Shaping a nanobody against an RRM domain

The surface our binder covers is a largely hydrophobic patch, formed by two helices and a neighboring stretch of strand and loop. It belongs to an RRM domain-containing protein from amniotes, and the binder is a nanobody of 119 residues.

The target sequence is: MASSSGTDVIQVTNVSPSASSEQMRTLFGFLGKIEELRLFPPDDSPLPVSSRVCFVKFHDPDSAVVAQHLTNTVFVDRALIVVPYAEVKQPTRVVVHKTAFES

The starting nanobody is: QVQLVESGGGLVQAGGSLRLSCAASGSISGVLMAGWYRQAPGKQRELVATILKNGKTSYADSVKGRFTISRDNAKNTVYLQMNSLKPEDTAVYYCRHAYFSSSSASTYWGQGTQVTVSS

A model of the two together, with the target as the first chain:
Amino acid sequence: MASSSGTDVIQVTNVSPSASSEQMRTLFGFLGKIEELRLFPPDDSPLPVSSRVCFVKFHDPDSAVVAQHLTNTVFVDRALIVVPYAEVKQPTRVVVHKTAFES
Amino acid sequence: QVQLVESGGGLVQAGGSLRLSCAASGSISGVLMAGWYRQAPGKQRELVATILKNGKTSYADSVKGRFTISRDNAKNTVYLQMNSLKPEDTAVYYCRHAYFSSSSASTYWGQGTQVTVSS
Repeated sequence: MASSSGTDVIQVTNVSPSASSEQMRTLFGFLGKIEELRLFPPDDSPLPVSSRVCFVKFHDPDSAVVAQHLTNTVFVDRALIVVPYAEVKQPTRVVVHKTAFES
Repeated sequence: QVQLVESGGGLVQAGGSLRLSCAASGSISGVLMAGWYRQAPGKQRELVATILKNGKTSYADSVKGRFTISRDNAKNTVYLQMNSLKPEDTAVYYCRHAYFSSSSASTYWGQGTQVTVSS
């Protein structure tokens, strides 16, 4: 964590089940260099879901702030919800499941 | 279909200014985001500045305070005002628009305009 005033990670929810990780990378890559992006479930999952969740880590935390202005923007078939994501130390989650970007 | 045409590039001495323009034409029903990228010889293309539909802007650290992105919605044109230019700003500058519909996401690139800053 390089900055004490903000996060470089966003959580994007209400993502269309038809949206691919490449489409998400295209959208958010417009706002800054992406260090890591994870879409859940992943592109090759056969799981029938009503929505997906995407986590994006930017190189520059200012990009994460700008990205939040995409909330209520229709992408594919529904409006995105973009919020800051602060990784918190949770011993069970960190130890057992890795962080969102290490799985 | 959207077409983007950049203009305003050229040769300028260090410390000088240029204003790049990116005019969009074709079937435009609302651009979500626009931005400028640059690519110097032998380097990867990098994002320089972005402007969102709601007017929010962002800049690469290397250009903050010197470059200003703006837009004129009536002319479907996005601008990059470049002040205090340095030789390291020499690159081909590309504009990019992002257009999003309910069925797909599309981005469009211009063909590029050369900016050369001499010492």

Every structure and effect here comes from computation, with no experiment behind it. Numbering runs sequentially along each chain and follows no antibody scheme.

At the outset, the target's Leu27, Phe30 and Leu31, on the first helix, meet all three CDRs and part of the framework. CDR2 also reaches Val66 and His69 on the second helix, while CDR1 and CDR3 touch Thr73 and Phe75 on the strand. All substitutions are in the nanobody, and each candidate is built on and compared with the baseline, the best design so far.

We begin with M33F+S102R, which is computed to be unfavorable. Met33 in CDR1 lies against the target's Leu27, Phe30 and Leu31, while Ser102 in CDR3 only grazes its Val76. With two bulkier side chains, the nanobody has no reliable placement, and we cannot yet say which is responsible.

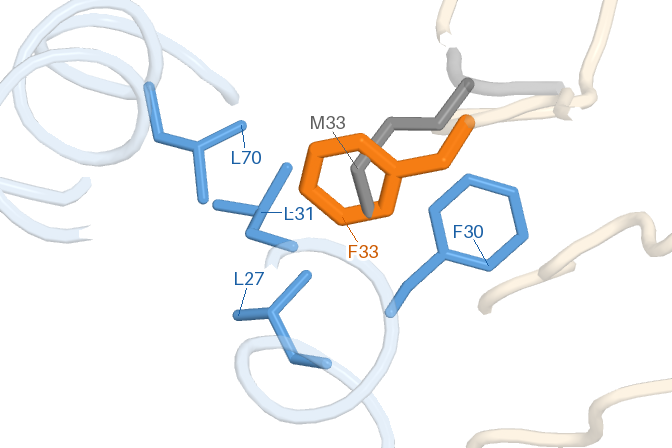
M33F beside target Leu27, Phe30, Leu31 and Leu70, with the old side chain gray, the new one orange and target residues blue, as in all close-ups. Throughout, dashed lines are the polar contacts of just the one model drawn; the discussion ignores those that don't recur across predictions.

For R96M, the predicted effect is negative. Arg96 in CDR3 rests against the target's Phe30, and with methionine the pose becomes uncertain. Arginine can lay its flat, charged end on an aromatic ring, which a merely greasy chain may not replace.

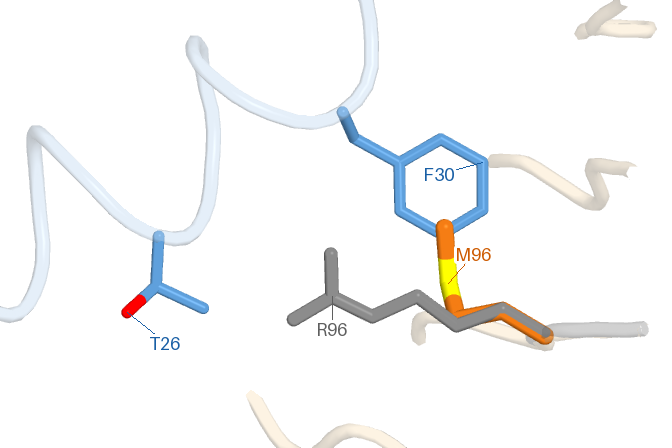
R96M, overlaid on the baseline pose, with target Thr26 and Phe30.

T50P+L52F, both in CDR2, is computed to be favorable. Thr50 packs against the target's Phe30 and hydrogen bonds to its backbone; proline gives up both and only brushes Leu31 and Val66. But where Leu52 hardly reached the target, Phe52 settles against Leu31, His69 and Leu70, and the binder's Met33 now reaches Leu70 too. The ring plausibly fills space between the helices, though neither substitution is tested alone. This pair becomes the baseline.

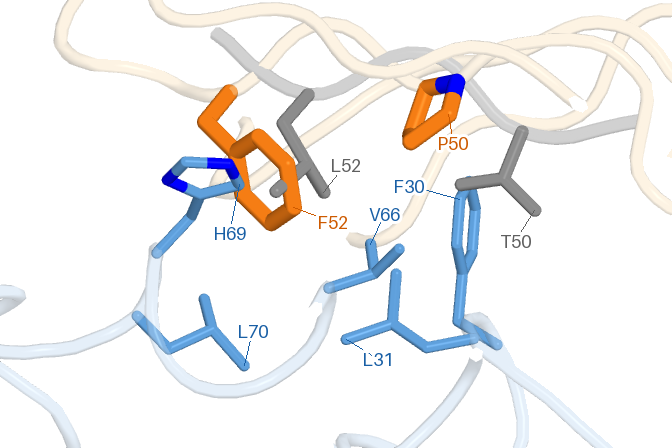
T50P+L52F with target Phe30, Leu31, Val66, His69 and Leu70.

The predicted effect of L32F+R96Y is strongly negative. Leu32 in CDR1 sits on the target's Thr73 and Phe75, and Arg96 on its Phe30. With aromatic rings at both positions, no dependable complex emerges, and either could be the cause.

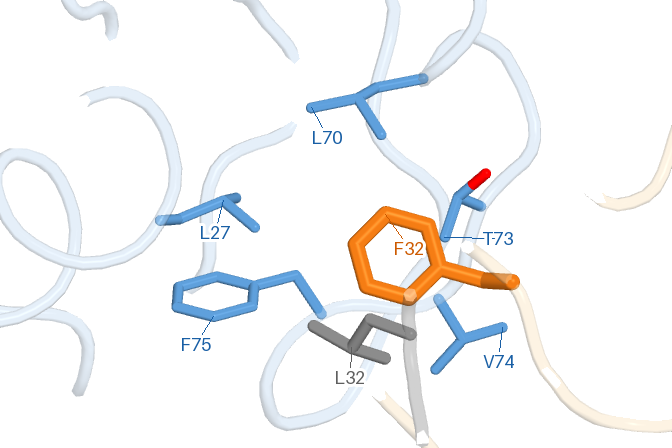
L32F with target Leu27, Leu70, Thr73, Val74 and Phe75.

T57V+F100K is computed to be very unfavorable. In this baseline, Thr57 in CDR2 only skims the target's His69, and Phe100 in CDR3 has no stable partner. The candidate's placement is unresolved, which those sparse contacts do not explain.

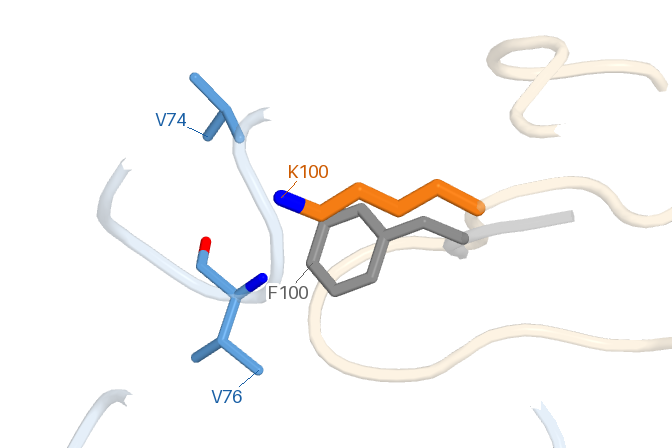
F100K, overlaid on the baseline pose, with target Val74 and Val76.

Now take M33F by itself: the predicted effect is strongly negative. Met33 nestles among the target's Leu27, Phe30, Leu31 and Leu70, and phenylalanine leaves no trustworthy pose. A rigid ring is probably too bulky for a space that a flexible chain can fit.

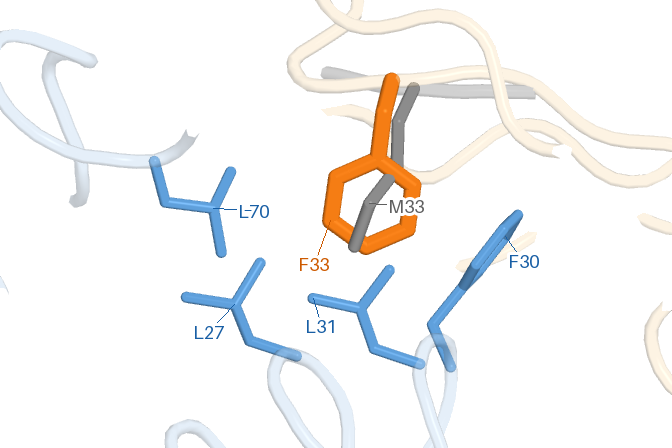
M33F with target Leu27, Phe30, Leu31 and Leu70.

S58T is computed to be unfavorable. Ser58 in CDR2 lies against the target's Val66, whereas threonine meets His69 instead. The binder's Met33 also loses Leu70, so the extra methyl group may nudge the nanobody out of position. Its Asp61 moves away from the like-charged target Asp62, but that evidently does not compensate.

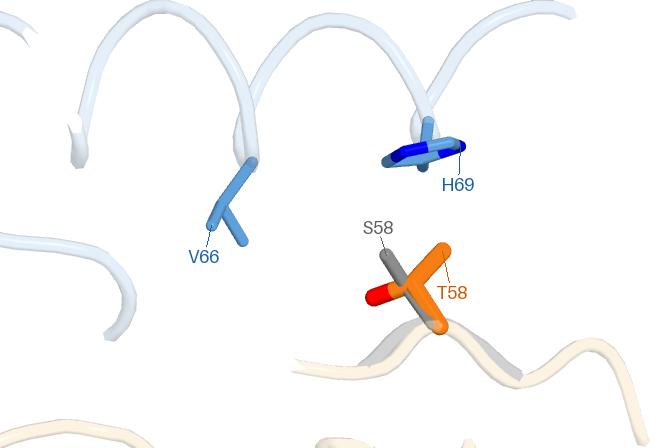
S58T with target Val66 and His69, the baseline overlaid on the candidate's pose.

With L32H+F100R, the predicted effect is sharply negative. Leu32 had been covering the target's Thr73 and Phe75, while Phe100 had no lasting contact, and the candidate cannot be placed with confidence. Polar and charged groups may suit this greasy edge poorly, but their effects are not separated.

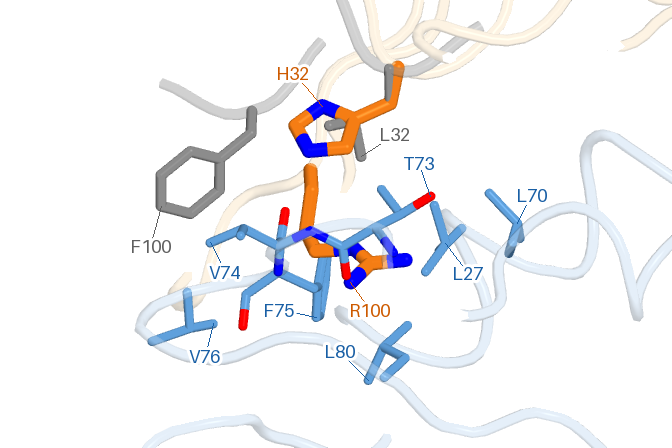
L32H+F100R, overlaid on the baseline pose, with target Leu27, Leu70, Thr73, Val74, Phe75, Val76 and Leu80.

M33L is computed to be favorable. Leucine keeps the target's Phe30 and Leu31 but lets go of Leu27 and Leu70, so the gain does not come from touching more. Perhaps a compact, less flexible hydrophobic chain simply fits better. Leu33 joins the baseline.

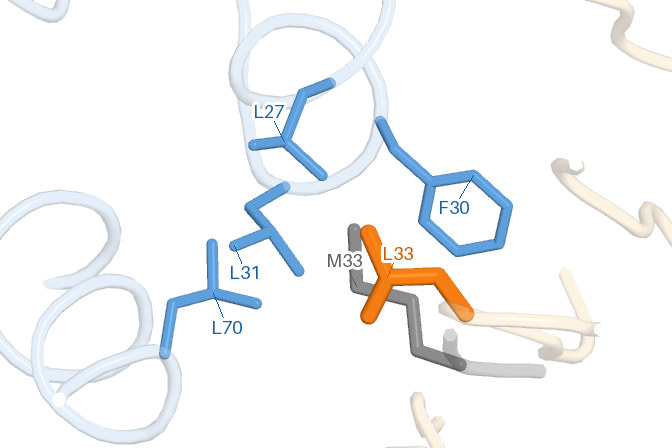
M33L with target Leu27, Phe30, Leu31 and Leu70.

For S103T, the predicted effect is essentially neutral. Serine and threonine at this CDR3 position both make only glancing contact with the target's Gln23, and the baseline keeps serine.

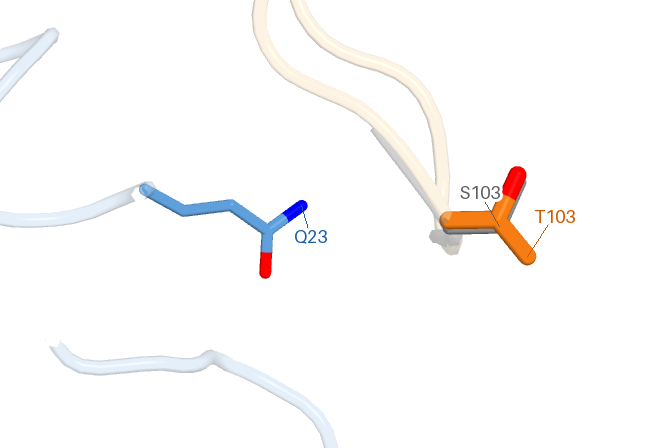
S103T with target Gln23.

F52Y is computed to be highly unfavorable. Phe52 now contacts the target's Leu31, Val66, His69 and Leu70. Tyrosine trades the packing on Val66 for a hydrogen bond to its backbone, and the binder's Ser58 loses Val66 as well. Accommodating the hydroxyl seems to cost more than the new bond returns.

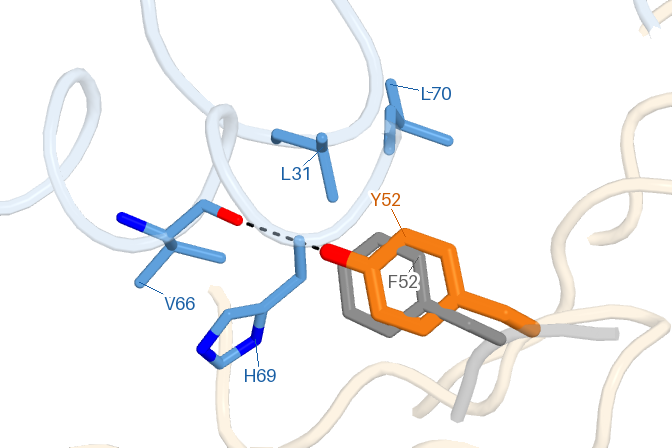
F52Y with target Leu31, Val66, His69 and Leu70.

R96Y on its own has a strongly negative predicted effect. Arginine's contact with the target's Phe30 gives way to an uncertain pose, so an aromatic ring is no stand-in here. This could suffice to explain L32F+R96Y, leaving L32F unjudged.

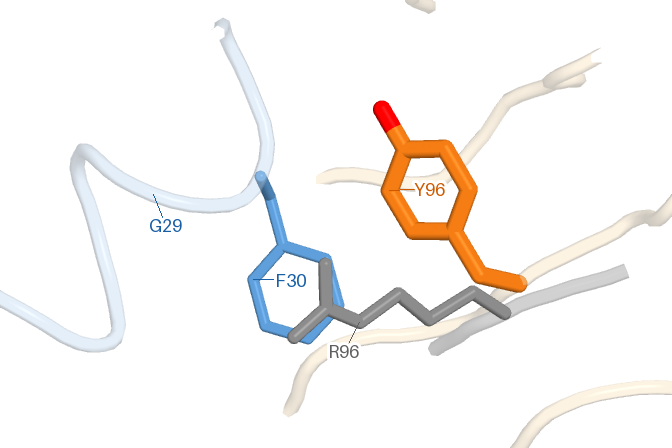
R96Y with target Gly29 and Phe30.

L33A+S101T is computed to be very unfavorable. Alanine still touches the target's Phe30 but no longer reaches Leu31. In CDR3, Ser101 made a backbone hydrogen bond to the target's Gln23, whereas threonine only grazes Val76. Framework Tyr37 also loses its packing on Phe30, and Pro50 on Leu31. A hollow at position 33 could loosen this whole center, although S101T may contribute.

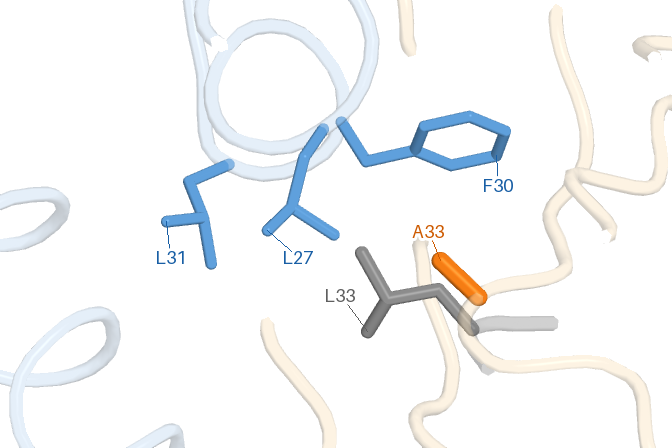
L33A with target Leu27, Phe30 and Leu31.

For L33N+T107Q, the predicted effect is again strongly negative, and no convincing pose remains. Thr107 in CDR3 was scarcely touching the target's Thr26, while Leu33 lay on Phe30 and Leu31. Asparagine is the likelier culprit, since it is near leucine in size but would bury a polar amide among hydrophobic groups.

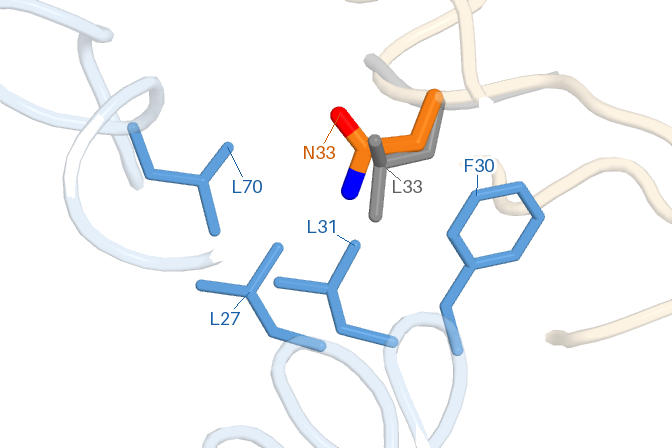
L33N with target Leu27, Phe30, Leu31 and Leu70.

A34K+R96H is computed to be markedly unfavorable. His96 packs against the target's Phe30 as arginine did, and Lys34 in CDR1 brushes it as alanine did. The contacts offer no explanation, and the blame cannot be divided.

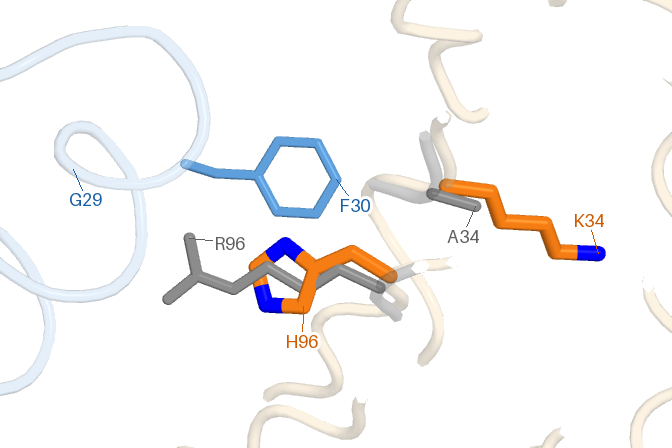
A34K+R96H with target Gly29 and Phe30.

The predicted effect of N54L is positive. Asn54 in CDR2 hardly meets the target's His69, whereas leucine lies against Asn72 at the start of the strand. Even a polar residue offers some surface to pack on, and leucine appears to extend the interface there. We carry it into the baseline.

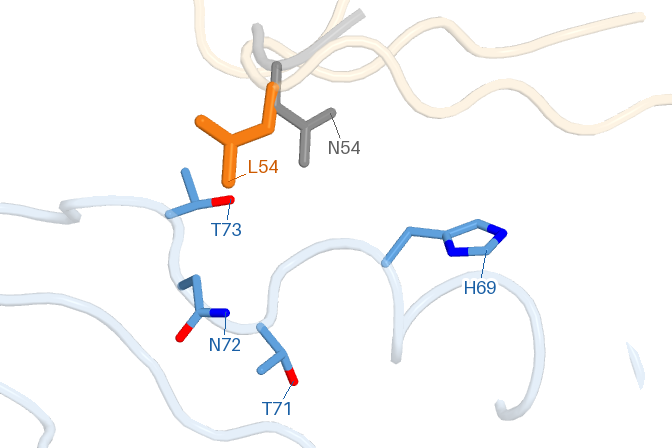
N54L with target His69, Thr71, Asn72 and Thr73.

F100L+S104D is computed to make little difference. In this baseline, Phe100 covers the target's Thr26, Leu27 and Phe75, and leucine retains Leu27 and Phe75. Further along CDR3, Asp104 loses the backbone hydrogen bond that serine made to the target's Gln23. Those contacts seem dispensable, unless opposing effects cancel, and the baseline stands.

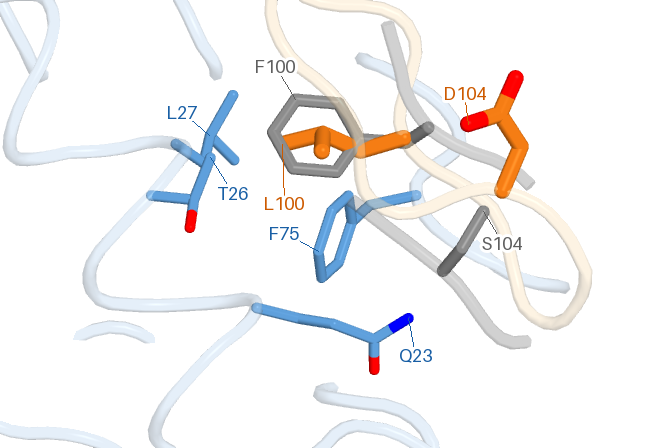
F100L+S104D with target Gln23, Thr26, Leu27 and Phe75.

For S103T+A105L, the predicted effect is positive. Ala105 in CDR3 touches the target's Gln23 and Thr26; leucine keeps these and extends to Leu27 and Phe75. Thr103 turns a glancing contact into a backbone hydrogen bond with Gln23. Meanwhile Phe100 shifts from Thr26 and Leu27 toward Val76, and Leu33 gives up a contact with Leu27. Since S103T alone was neutral on an earlier baseline, leucine's longer reach is the likelier source of the gain, though it is never tested alone. Both substitutions are kept.

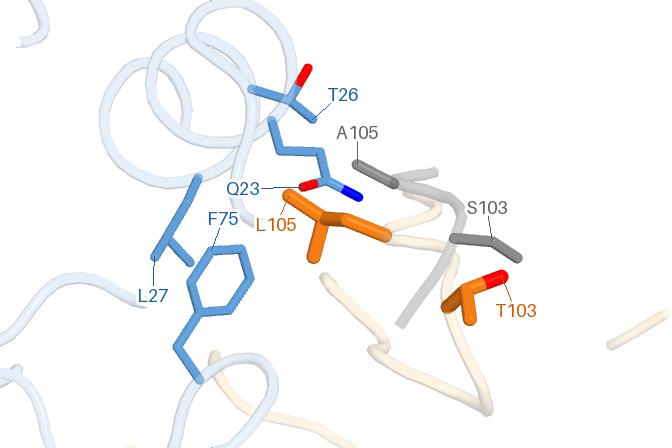
S103T+A105L with target Gln23, Thr26, Leu27 and Phe75.

That candidate is the best overall, carrying M33L+T50P+L52F+N54L+S103T+A105L. It is computed to be far more favorable than the starting nanobody, and its interface is modelled with confidence.

Its sequence is: QVQLVESGGGLVQAGGSLRLSCAASGSISGVLLAGWYRQAPGKQRELVAPIFKLGKTSYADSVKGRFTISRDNAKNTVYLQMNSLKPEDTAVYYCRHAYFSSTSLSTYWGQGTQVTVSS

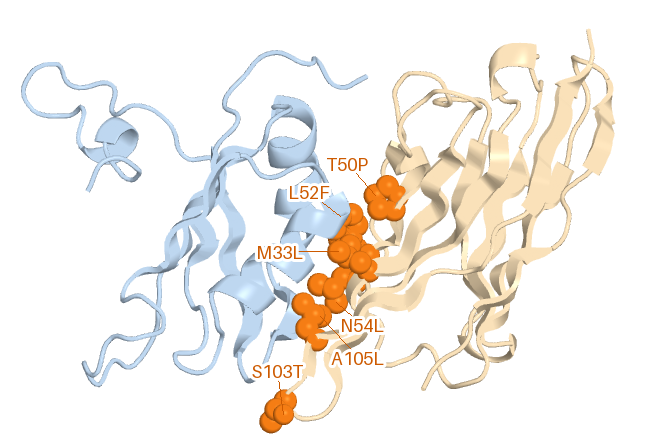
The whole final complex, with the target pale blue, the binder pale orange and side chains that differ from the start as orange spheres.

So what does this target want? The predictions favor close hydrophobic packing around its Phe30 and Leu31. Binder position 33 does best with a medium-sized aliphatic chain, leucine ahead of methionine, and position 96 with arginine against Phe30. Tyr37, Leu47, Pro50 and Ala98 complete that center, with Tyr37 also hydrogen bonding to the Phe30 backbone. Between the helices, the predictions favor phenylalanine at 52, with a small serine at 58 beside the target's Val66.

At the edges, they favor leucine at 54 against the target's Asn72, and leucine at 105, introduced together with Thr103, spanning its Gln23, Thr26, Leu27 and Phe75. The binder's Leu32 and a hydrophobic residue at 100 help cover Phe75.

They argue against a ring at 33, a hydroxyl on the ring at 52, branching at 58, and methionine or tyrosine at 96. On the weaker evidence of paired substitutions, they also discourage a tiny or polar residue at 33, histidine at 32 or 96, and positive charge at 34 or 100. On this surface, a well-fitted side chain is predicted to matter more than an extra contact or hydrogen bond.